How does a binder hold a surface that is greasy in the middle and charged around the edges? That is the problem here. The target is the FeS cluster biogenesis domain-containing protein from Paenibacillus. Its site joins a helix carrying S7, M8, E11, K15 and A16 to a loop, H80 to P84, with F83 and two prolines. Around these sit K78 and R87, both positive, and D97, negative.

Target sequence: MRVEFDSMAKERLEKALNGQPGYFKLITENEGCATGGIFNILLLSEAGATDKPLDSEAFSFLVDAQQEIYFEQTLRLKGHPTFPSFRLSSDSMLYSDHVIIKDRRENLNKAV

The binder is an antibody Fv. I call its heavy chain HC and its light chain LC, and number each straight through from its first residue.

Starting design: VH: DVQLQESGPGLVKPSQSLSLTCTVTGYSSSSSYVLNWIRQFPGNKLEWMGYIDNYGSTKYNPSLKSRISITRDTSKNQFFLQLNSVTTEDTATYYCAIAIGKDQYWGQGTLVTVSA VL: DIVLTQSPTIMSVSPGEKVTLTCSASSSNEDAFLYWYQQKPGSSPKVWIYSTSKLASGVPARFSGSGSGTSYSLTISSMEAEDAASYFCLQADDDIATFGGGTKLELK

Structure prediction before any mutation:
């Protein structure tokens, strides 16, 4: 399973790291949506025990092994020009236009 | 409860610079956001002018070329628009709008007239 | 350069009638973000429809959006007085956003 990025998505991911190490974890939350799950990206200090790496060109991307079945083999992230969000899609489906990054790296972001 | 207020001079002379401030309340400045500037001309046409995001990155409408600058002061929850070398064709109502997550909030707008 | 064309500029519709507003793009981009905004006199625009067909929070179910490629539409199944407003499409792609010229929807 792999993830591809447009130029705006790369810029935002790079800025979210803010020069610190991190793992981007793609998650889906099945709460409260009749048309599918809520999709977000967690920015983590470390990978979880059940996390699997995605093939990506520049960033450390992860998915939980139990959630892998919700995604096709090639995913695309496209940055939204006027919202702080991403489109997550594949060749055959749009997963969400409103994927956001949630940074969970507490101690690294408090330096300085 | 996110609220935005545009402020600045309502009258600007041709060839001068237009400068506006957007003050935003009811949001966390540490959240992910995109602050947009949009203007509405007489006759109701809308134009997206550009944005600044929570990382300080900016993008501008190519039609404004190098005349536009968007900046921020995160300590004061303020965002700034500067448009240089204005003409009467820059007469418009100017809005700031902040996108946070999937939601977008707009100010009420401020009319700027460019006249000799 | 993307140009979004909305015609007609003004549309008058009787209560209860079906309304279809159109937005035509000068070129096709299936990856673009497509929005509809509603603006009432004296107020700022509001996001009304996002992702081509999804209703913003609080938008009545009589509204719908559809389209792809170069042709998009906003439909009101039955016109109500509160629906009288100006409607603008917006396409966002490649670090820019472009508004259509708008259609003013009036109650006849």
């Amino acid at each position: 399973m792999r993830v591809e990025f447009d130029s705006m998505a790369k810029e935002r991911l790079e800025k979210a790291l803010n020069g610190q190490p991190g793992y981007f974890k793609l998650i889906t939350e099945n709460e409260g949506c009749a048309t599918g799950g809520i999709f977000n990206i967690l920015l983590l200090s470390e990978a979880g025990a059940t996390d699997k790496p995605l093939d990506s060109e520049a960033f450390s991307f992860l998915v939980d092994a139990q959630q892998e079945i919700y995604f096709e083999q090639t995913l695309r992230l496209k940055g939204h020009p006027t919202f702080p969000s991403f489109r997550l899609s594949s060749d055959s489906m749009l997963y969400s236009d409103h994927v956001i990054i949630k940074d969970r790296r507490e101690n690294l972001n408090k330096a300085v | 409860d996110v609220q935005l207020q545009e402020s600045g001079p309502g009258l600007v002379k041709p060839s001068q610079s237009l400068s506006l401030t957007c003050t935003v309340t009811g949001y966390s400045s540490s959240s992910s956001y995109v602050l947009n500037w949009i203007r509405q001309f007489p006759g109701n046409k809308l134009e997206w002018m550009g944005y600044i995001d929570n990382y300080g990155s900016t993008k501008y409408n190519p039609s404004l070329k190098s005349r536009i600058s968007i900046t921020r002061d995160t300590s004061k929850n303020q965002f700034f628009l500067q448009l240089n070398s204005v003409t009467t064709e820059d007469t418009a109502t100017y809005y700031c709008a902040i996108a946070i997550g999937k939601d977008q909030y707009w100010g009420q707008g401020t009319l700027v007239t460019v006249s000799a | 350069d993307i140009v979004l064309t909305q015609s007609p500029t003004i549309m008058s519709v009787s209560p209860g009638e079906k309304v279809t507003l159109t937005c035509s793009a000068s070129s096709s981009n299936e990856d673009a973000f497509l929005y509809w905004y509603q603006q009432k006199p004296g107020s700022s625009p509001k996001v009304w429809i996002y992702s081509t067909s999804k209703l913003a929070s609080g938008v009545p179910a009589r509204f719908s959006g559809s389209g792809s490629g170069t042709s998009y539409s906003l439909t009101i199944s039955s016109m109500e007085a509160e629906d009288a407003a100006s409607y603008f499409c917006l396409q966002a792609d490649d670090d820019i956003a472009t508004f259509g010229g708008g259609t003013k929807l009036e109650l006849k």

In the starting model, HC covers the 82–84 loop with V34 and N36 and reaches the helix with Y55 and K59. LC lies over K78, H80 and R87 with D31, F33 and Y35. Structures and verdicts alike come from computation, not from the bench, so whether any of these designs really binds is unknown.

## Trial 1: LC A32S/D95E

Both mutations are in LC. A32, in CDR-L1, makes a hydrogen bond from its backbone to target R87. D95, in CDR-L3, packs against target M8. Binding was evaluated computationally for A32S/D95E, which is predicted to hurt binding badly. The best design so far stays the start. The model gives no reliable placement for either new residue. D and E carry the same charge, so I infer that E95 offers nonpolar M8 nothing better, though that hardly explains so large a drop.

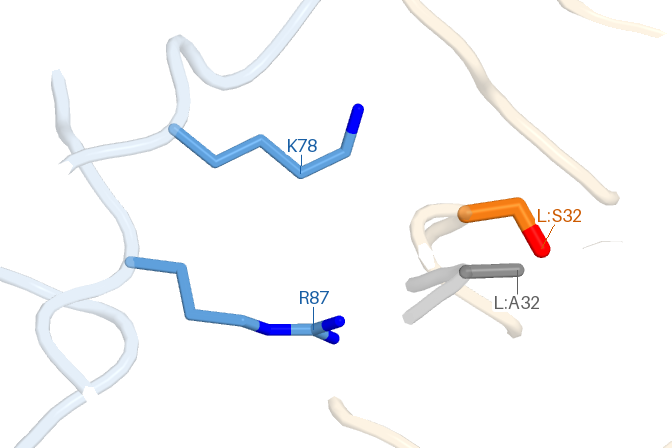
LC A32S, with the old side chain in gray, the new one in orange, and target residues K78 and R87 in blue. These views use one predicted model apiece and draw its polar contacts as dashes; the text goes by what most predictions agree on, which may be fewer bonds.

## Trial 2: HC Q104Y/LC A92L

HC Q104, in CDR-H3, packs on target F83. LC A92, in CDR-L3, sits against target P81. The Q104Y/A92L variant is predicted to be a much weaker binder than the best design so far, which is kept. No trustworthy contacts can be read for Y104 or L92. Both mutations add bulk where the old residue already touches the target, so crowding is a plausible inference, but the model doesn't show it.

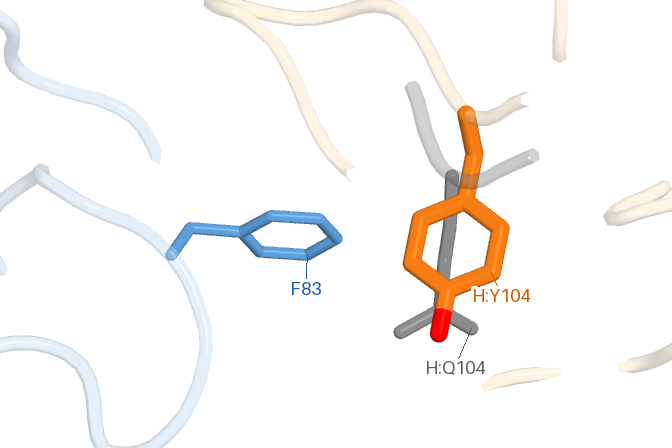
HC Q104Y beside target F83.

## Trial 3: LC Y35I/D95I

Y35, in CDR-L1, hydrogen bonds to target H80 and packs on H80 and F83. D95 is again the residue against M8. Y35I/D95I, when compared with the best design so far, produces far looser binding by prediction, and is dropped. The new contacts can't be resolved with confidence. An isoleucine side chain can't hydrogen bond to H80, but with two mutations made together, we can't tell whether that loss matters.

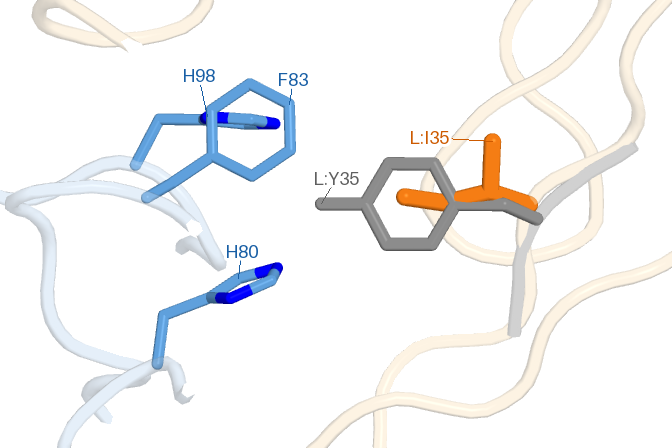
LC Y35I, laid onto the earlier design's pose, near target H80, F83 and H98.

## Trial 4: LC A32V/D95Y

The same two LC positions as in trial 1 change again: A32, with its backbone bond to R87, and D95, against M8. The short version for A32V/D95Y: likely better binding, as modeled. This becomes the best design so far. V32 keeps the backbone bond to R87. Y95 now packs on S7, M8 and E11, and its side chain hydrogen bonds to the backbone of M8. Nearby, LC D31 forms a salt bridge with R87, while its backbone bond moves from R87 to K78. My inference is that tyrosine suits this spot because it brings both a ring for M8 and a hydroxyl for hydrogen bonding. A32V came along too, so the credit stays shared.

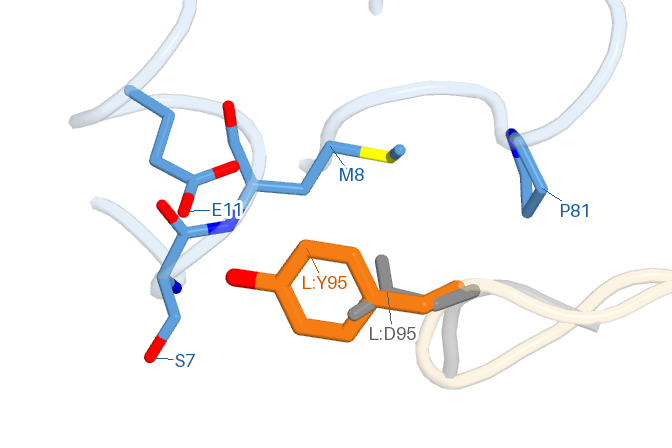
LC D95Y against target S7, M8, E11 and P81.

## Trial 5: HC N36G/LC S51D

HC N36, in CDR-H1, packs on target T82 and hydrogen bonds to its backbone. LC S51, in CDR-L2, hydrogen bonds to target D97. What is modeled in this case is N36G/S51D, and it appears to impair binding to the target severely. The trial 4 design remains the best. Neither new residue has a dependable placement. One likely factor is charge: D51 would put a second negative group near D97. Glycine also has no side chain to replace N36's hydrogen bond, and the two effects can't be separated.

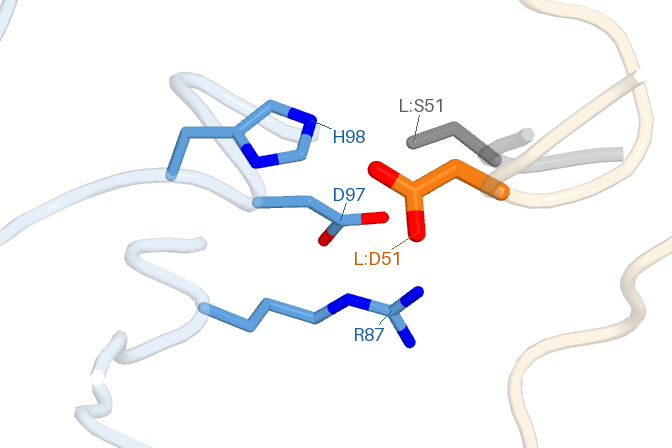
LC S51D, laid onto the earlier design's pose, near target R87, D97 and H98.

## Trial 6: HC Y55F/K59Y

Both residues are in CDR-H2, facing the target's helix. Y55 packs on K15 and A16, and K59 forms a salt bridge with E11. Judged against the best design so far, Y55F/K59Y confers improved binding to the target, according to the prediction, and it takes over as the best. F55 keeps the packing on K15 and A16. Y59 replaces the salt bridge with a hydrogen bond to E11, and HC Y51 gains one to the backbone of P81. I infer that E11 can be satisfied by a neutral polar group as well as by a positive one. Which mutation helps more is not isolated.

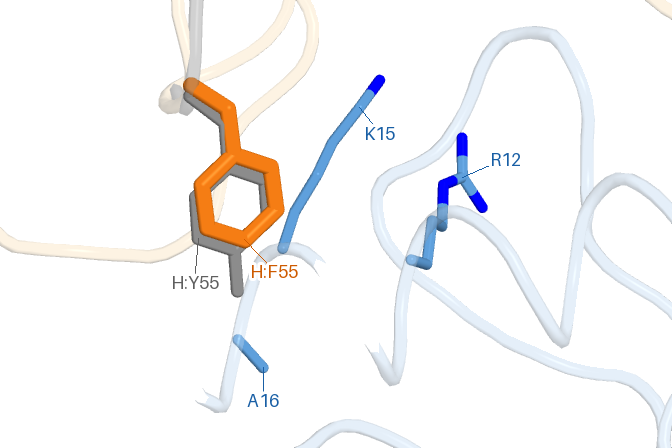
HC Y55F beside target R12, K15 and A16.

## Trial 7: LC V32I/Y35P

Back to CDR-L1. V32 holds R87 through its backbone, and Y35 still bonds to H80 and packs on H80 and F83. Binding was evaluated for V32I/Y35P, which is predicted to hurt binding by a wide margin, so the trial 6 design stays in place. The variant's contacts are too uncertain to describe. Proline restricts the backbone, and this loop uses its backbone to hold the target, so a disturbed loop is a fair inference.

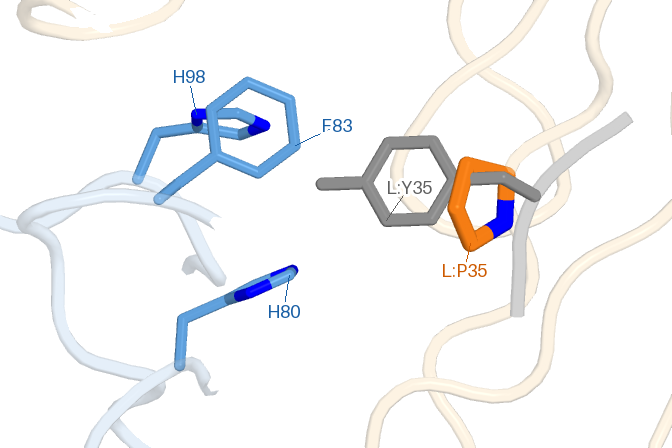
LC Y35P near target H80, F83 and H98.

## Trial 8: HC K102L/LC Y95T

HC K102, in CDR-H3, packs on target H98. LC Y95 packs on M8 and E11 and hydrogen bonds to S7, E11 and the backbone of M8. The K102L/Y95T variant is computed to be a far weaker binder than the best design so far, and isn't carried forward. Neither replacement settles into a believable position. Threonine keeps a hydroxyl but has no ring, so it probably covers M8 poorly. The loss of positive charge at 102 may also count.

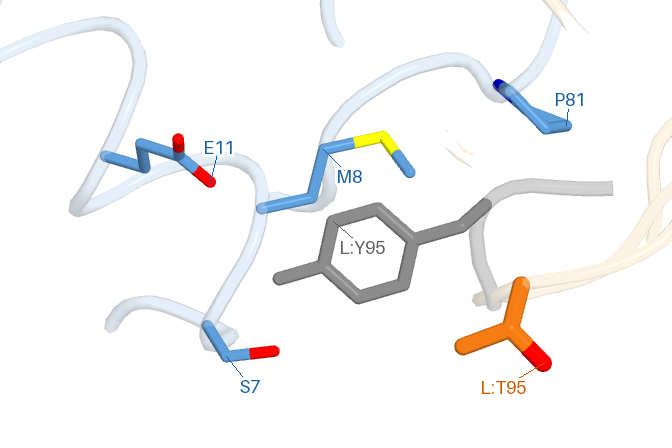
LC Y95T against target S7, M8, E11 and P81.

## Trial 9: HC G101Y/LC Y95L

HC G101, in CDR-H3, only grazes F83, P84, H98 and I100. LC Y95 has the same contacts as in trial 8. G101Y/Y95L, when compared with the best design so far, produces much looser binding in the prediction, and the best is unchanged. Here the contacts can be read. Y101 gains packing on H98 and I100, while L95 still packs on M8 but loses every hydrogen bond Y95 made. The inference is that grease alone doesn't replace tyrosine at 95, though G101Y may share the blame.

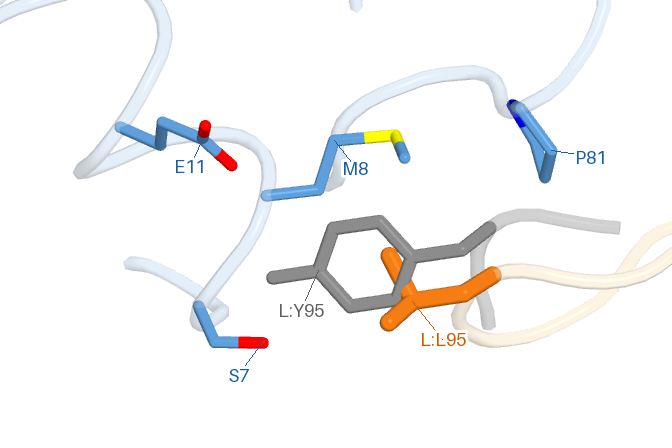
LC Y95L against target S7, M8, E11 and P81.

## Trial 10: HC Y33R/K102H

Y33, in CDR-H1, lies at the edge of the interface, lightly touching P84. K102 is the residue packed on H98. The short version for Y33R/K102H: likely much worse binding, by computation. The trial 6 design still leads. No firm contacts emerge for R33 or H102. Arginine puts a positive charge near nonpolar P84, which may be a poor match, but the contacts don't settle the matter.

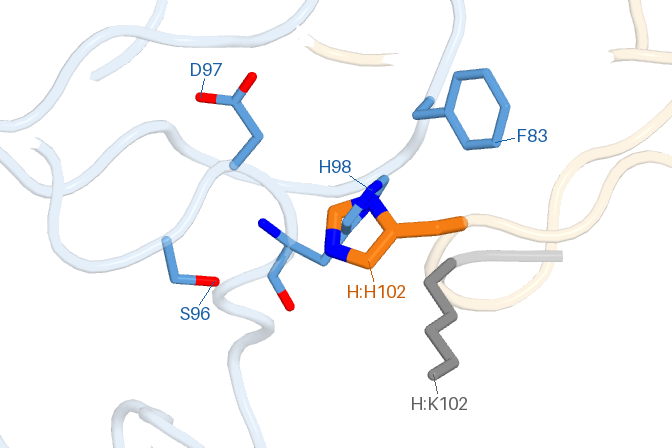
HC K102H, laid onto the earlier design's pose, near target F83, S96, D97 and H98.

## Trial 11: HC V34P/G101A

V34, in CDR-H1, packs on T82, F83 and P84, at the center of HC's hold on the loop. G101 is the glycine that grazes F83, P84, H98 and I100. What is modeled in this case is V34P/G101A, and it appears to impair binding to the target strongly, so it is set aside. The model can't place either new residue with confidence. Proline's stiffness is the likelier problem, since alanine adds only a methyl group, but that is inference, not a separate test.

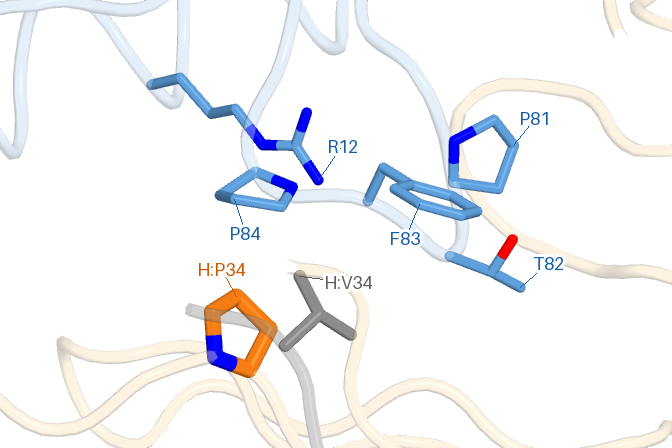
HC V34P, laid onto the earlier design's pose, near target R12, P81, T82, F83 and P84.

## Trial 12: HC G101R/LC D93G

G101 changes once more, this time alongside LC D93, a CDR-L3 residue that forms a salt bridge with target K78. Judged against the best design so far, G101R/D93G confers diminished binding to the target, as predicted, by a plain rather than a large margin. The best stays put. R101 packs on I100, but G93 merely brushes P81. Glycine has no charge to pair with K78, and that loss is the simplest inferred reason.

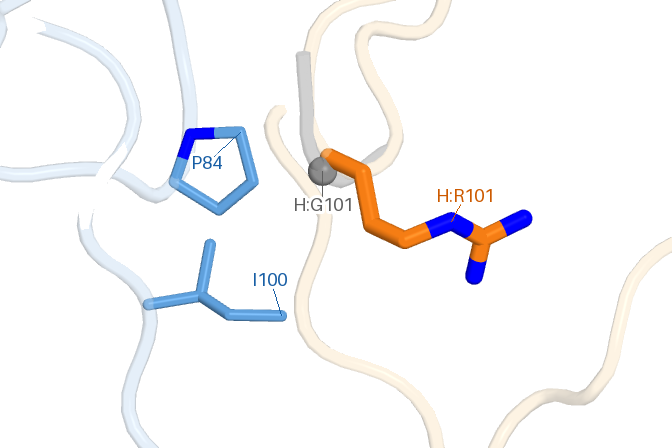
HC G101R near target P84 and I100.

## Trial 13: HC G101S/LC Y35L

G101 makes its usual light contacts with F83, P84, H98 and I100. LC Y35 hydrogen bonds to H80 and packs on H80 and F83. Binding was evaluated for G101S/Y35L, which is predicted to have helped binding. It becomes the best design so far. S101 touches the same residues as lightly as glycine did. L35 keeps the packing on F83 but gives up H80, and HC Y51 loses its hydrogen bond to the backbone of P81. On paper that is a net loss of contacts, so they don't explain the gain. At most, I infer that a nonpolar side chain suits F83 well enough to do without the bond to H80.

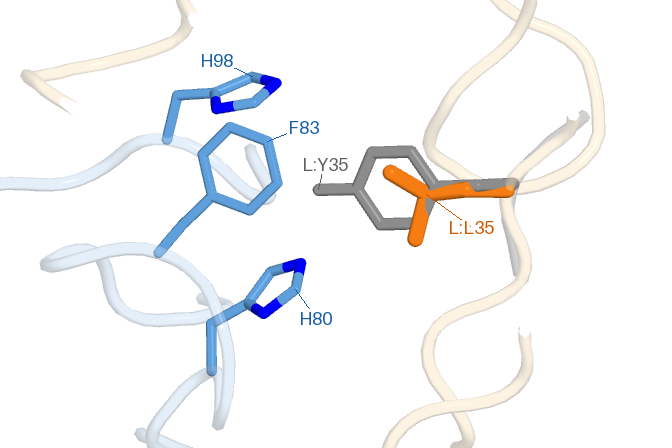
LC Y35L near target H80, F83 and H98.

## Trial 14: HC Y59K/LC Y95V

HC Y59 hydrogen bonds to E11, and K59 would restore the starting residue. LC Y95 packs on M8 and hydrogen bonds to S7 and to the backbone of M8. The Y59K/Y95V variant is predicted to be a far weaker binder than the best design so far, which is retained. K59 packs on M8 without recovering its salt bridge to E11, and V95 has no lasting contact with the target. LC D93 also loses K78, and LC D94 ends up near target D6, a like charge. Valine is probably too small and too nonpolar to do tyrosine's job.

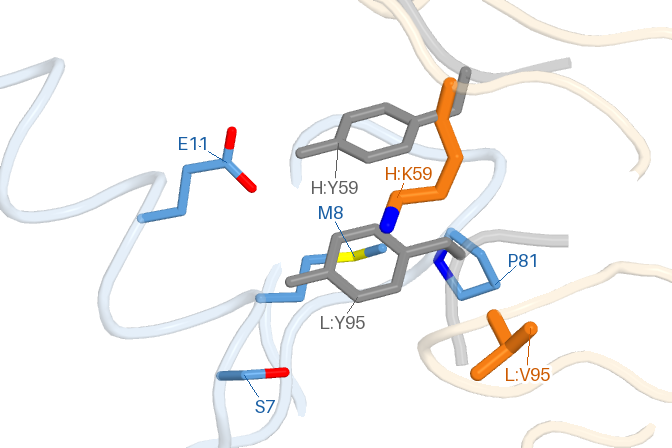
LC Y95V and HC Y59K near target S7, M8, E11 and P81.

## Trial 15: HC F55W/LC L35H

HC F55 packs on K15 and A16, and LC L35 packs on F83. F55W/L35H, when compared with the best design so far, produces much looser binding by prediction, and the trial 13 design holds. The new side chains can't be located reliably. Tryptophan is larger than either ring that has sat at 55, so it may not fit, and histidine is more polar than the leucine it replaces. The pair can't be untangled.

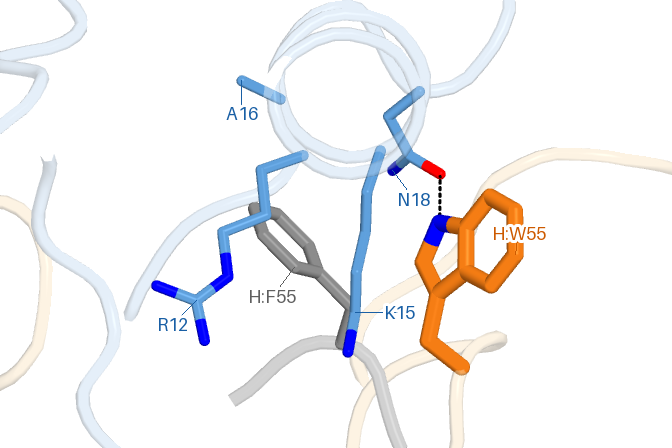
HC F55W near target R12, K15, A16 and N18.

## Trial 16: LC S51K/Y95A

S51 packs on D97 and hydrogen bonds to it, and Y95 holds S7 and M8. The short version for S51K/Y95A: likely far worse binding, as computed, so it is not adopted. The binder is modeled in a different position on the target. K51 now hydrogen bonds to the backbone of R105 instead of holding D97, and A95 comes near only N18. Alanine is too small to replace tyrosine's contacts, which may have helped loosen the original arrangement.

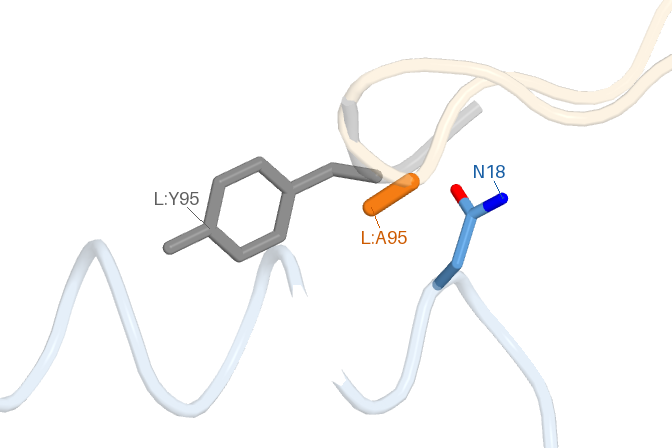
LC Y95A, with the old binder laid onto the new pose, near target N18.

## Where the design ends up

The best design overall is the one from trial 13. It carries HC Y55F/K59Y/G101S and LC A32V/Y35L/D95Y, and is predicted to bind far better than the start.

Final design: VH: DVQLQESGPGLVKPSQSLSLTCTVTGYSSSSSYVLNWIRQFPGNKLEWMGYIDNFGSTYYNPSLKSRISITRDTSKNQFFLQLNSVTTEDTATYYCAIAISKDQYWGQGTLVTVSA VL: DIVLTQSPTIMSVSPGEKVTLTCSASSSNEDVFLLWYQQKPGSSPKVWIYSTSKLASGVPARFSGSGSGTSYSLTISSMEAEDAASYFCLQADDYIATFGGGTKLELK

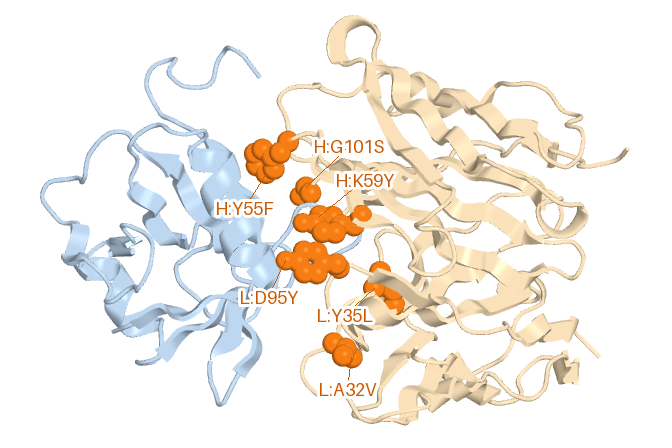
The whole final complex, with the target in pale blue, the binder in pale orange, and the side chains that differ from the start as orange spheres.

## What this target wants from a binder

Start at the helix. The predictions favor tyrosine at LC 95, with a ring for M8 and a hydroxyl for S7 and the M8 backbone. Every other residue tried there sits in a losing design, always with a second mutation. At HC 55 they favor a phenylalanine-sized ring on K15 and A16, and at HC 59 a tyrosine that hydrogen bonds to E11.

On the loop, HC V34 and N36 hold T82 to P84, and the designs that replace them fare badly. LC 35 does well with leucine against F83, yet isoleucine, proline and histidine all appear in poor designs, so "nonpolar" alone is too loose a rule.

For the charges, keep LC D31 near R87, LC D93 near K78, and the small polar S51 at D97. A charged residue at 51, of either sign, goes with a large predicted loss. LC 32 works through its backbone, and valine is the safe choice so far. Near H98, HC K102 is best left alone, and HC 101 is best kept small, though alanine's failure came alongside V34P.

What to avoid, then, is proline in the contact loops, extra bulk at HC 104 or LC 92, and trading tyrosine at LC 95 for something merely greasy. Most of these mutations were tried in pairs, so treat each lesson as a lead to test singly.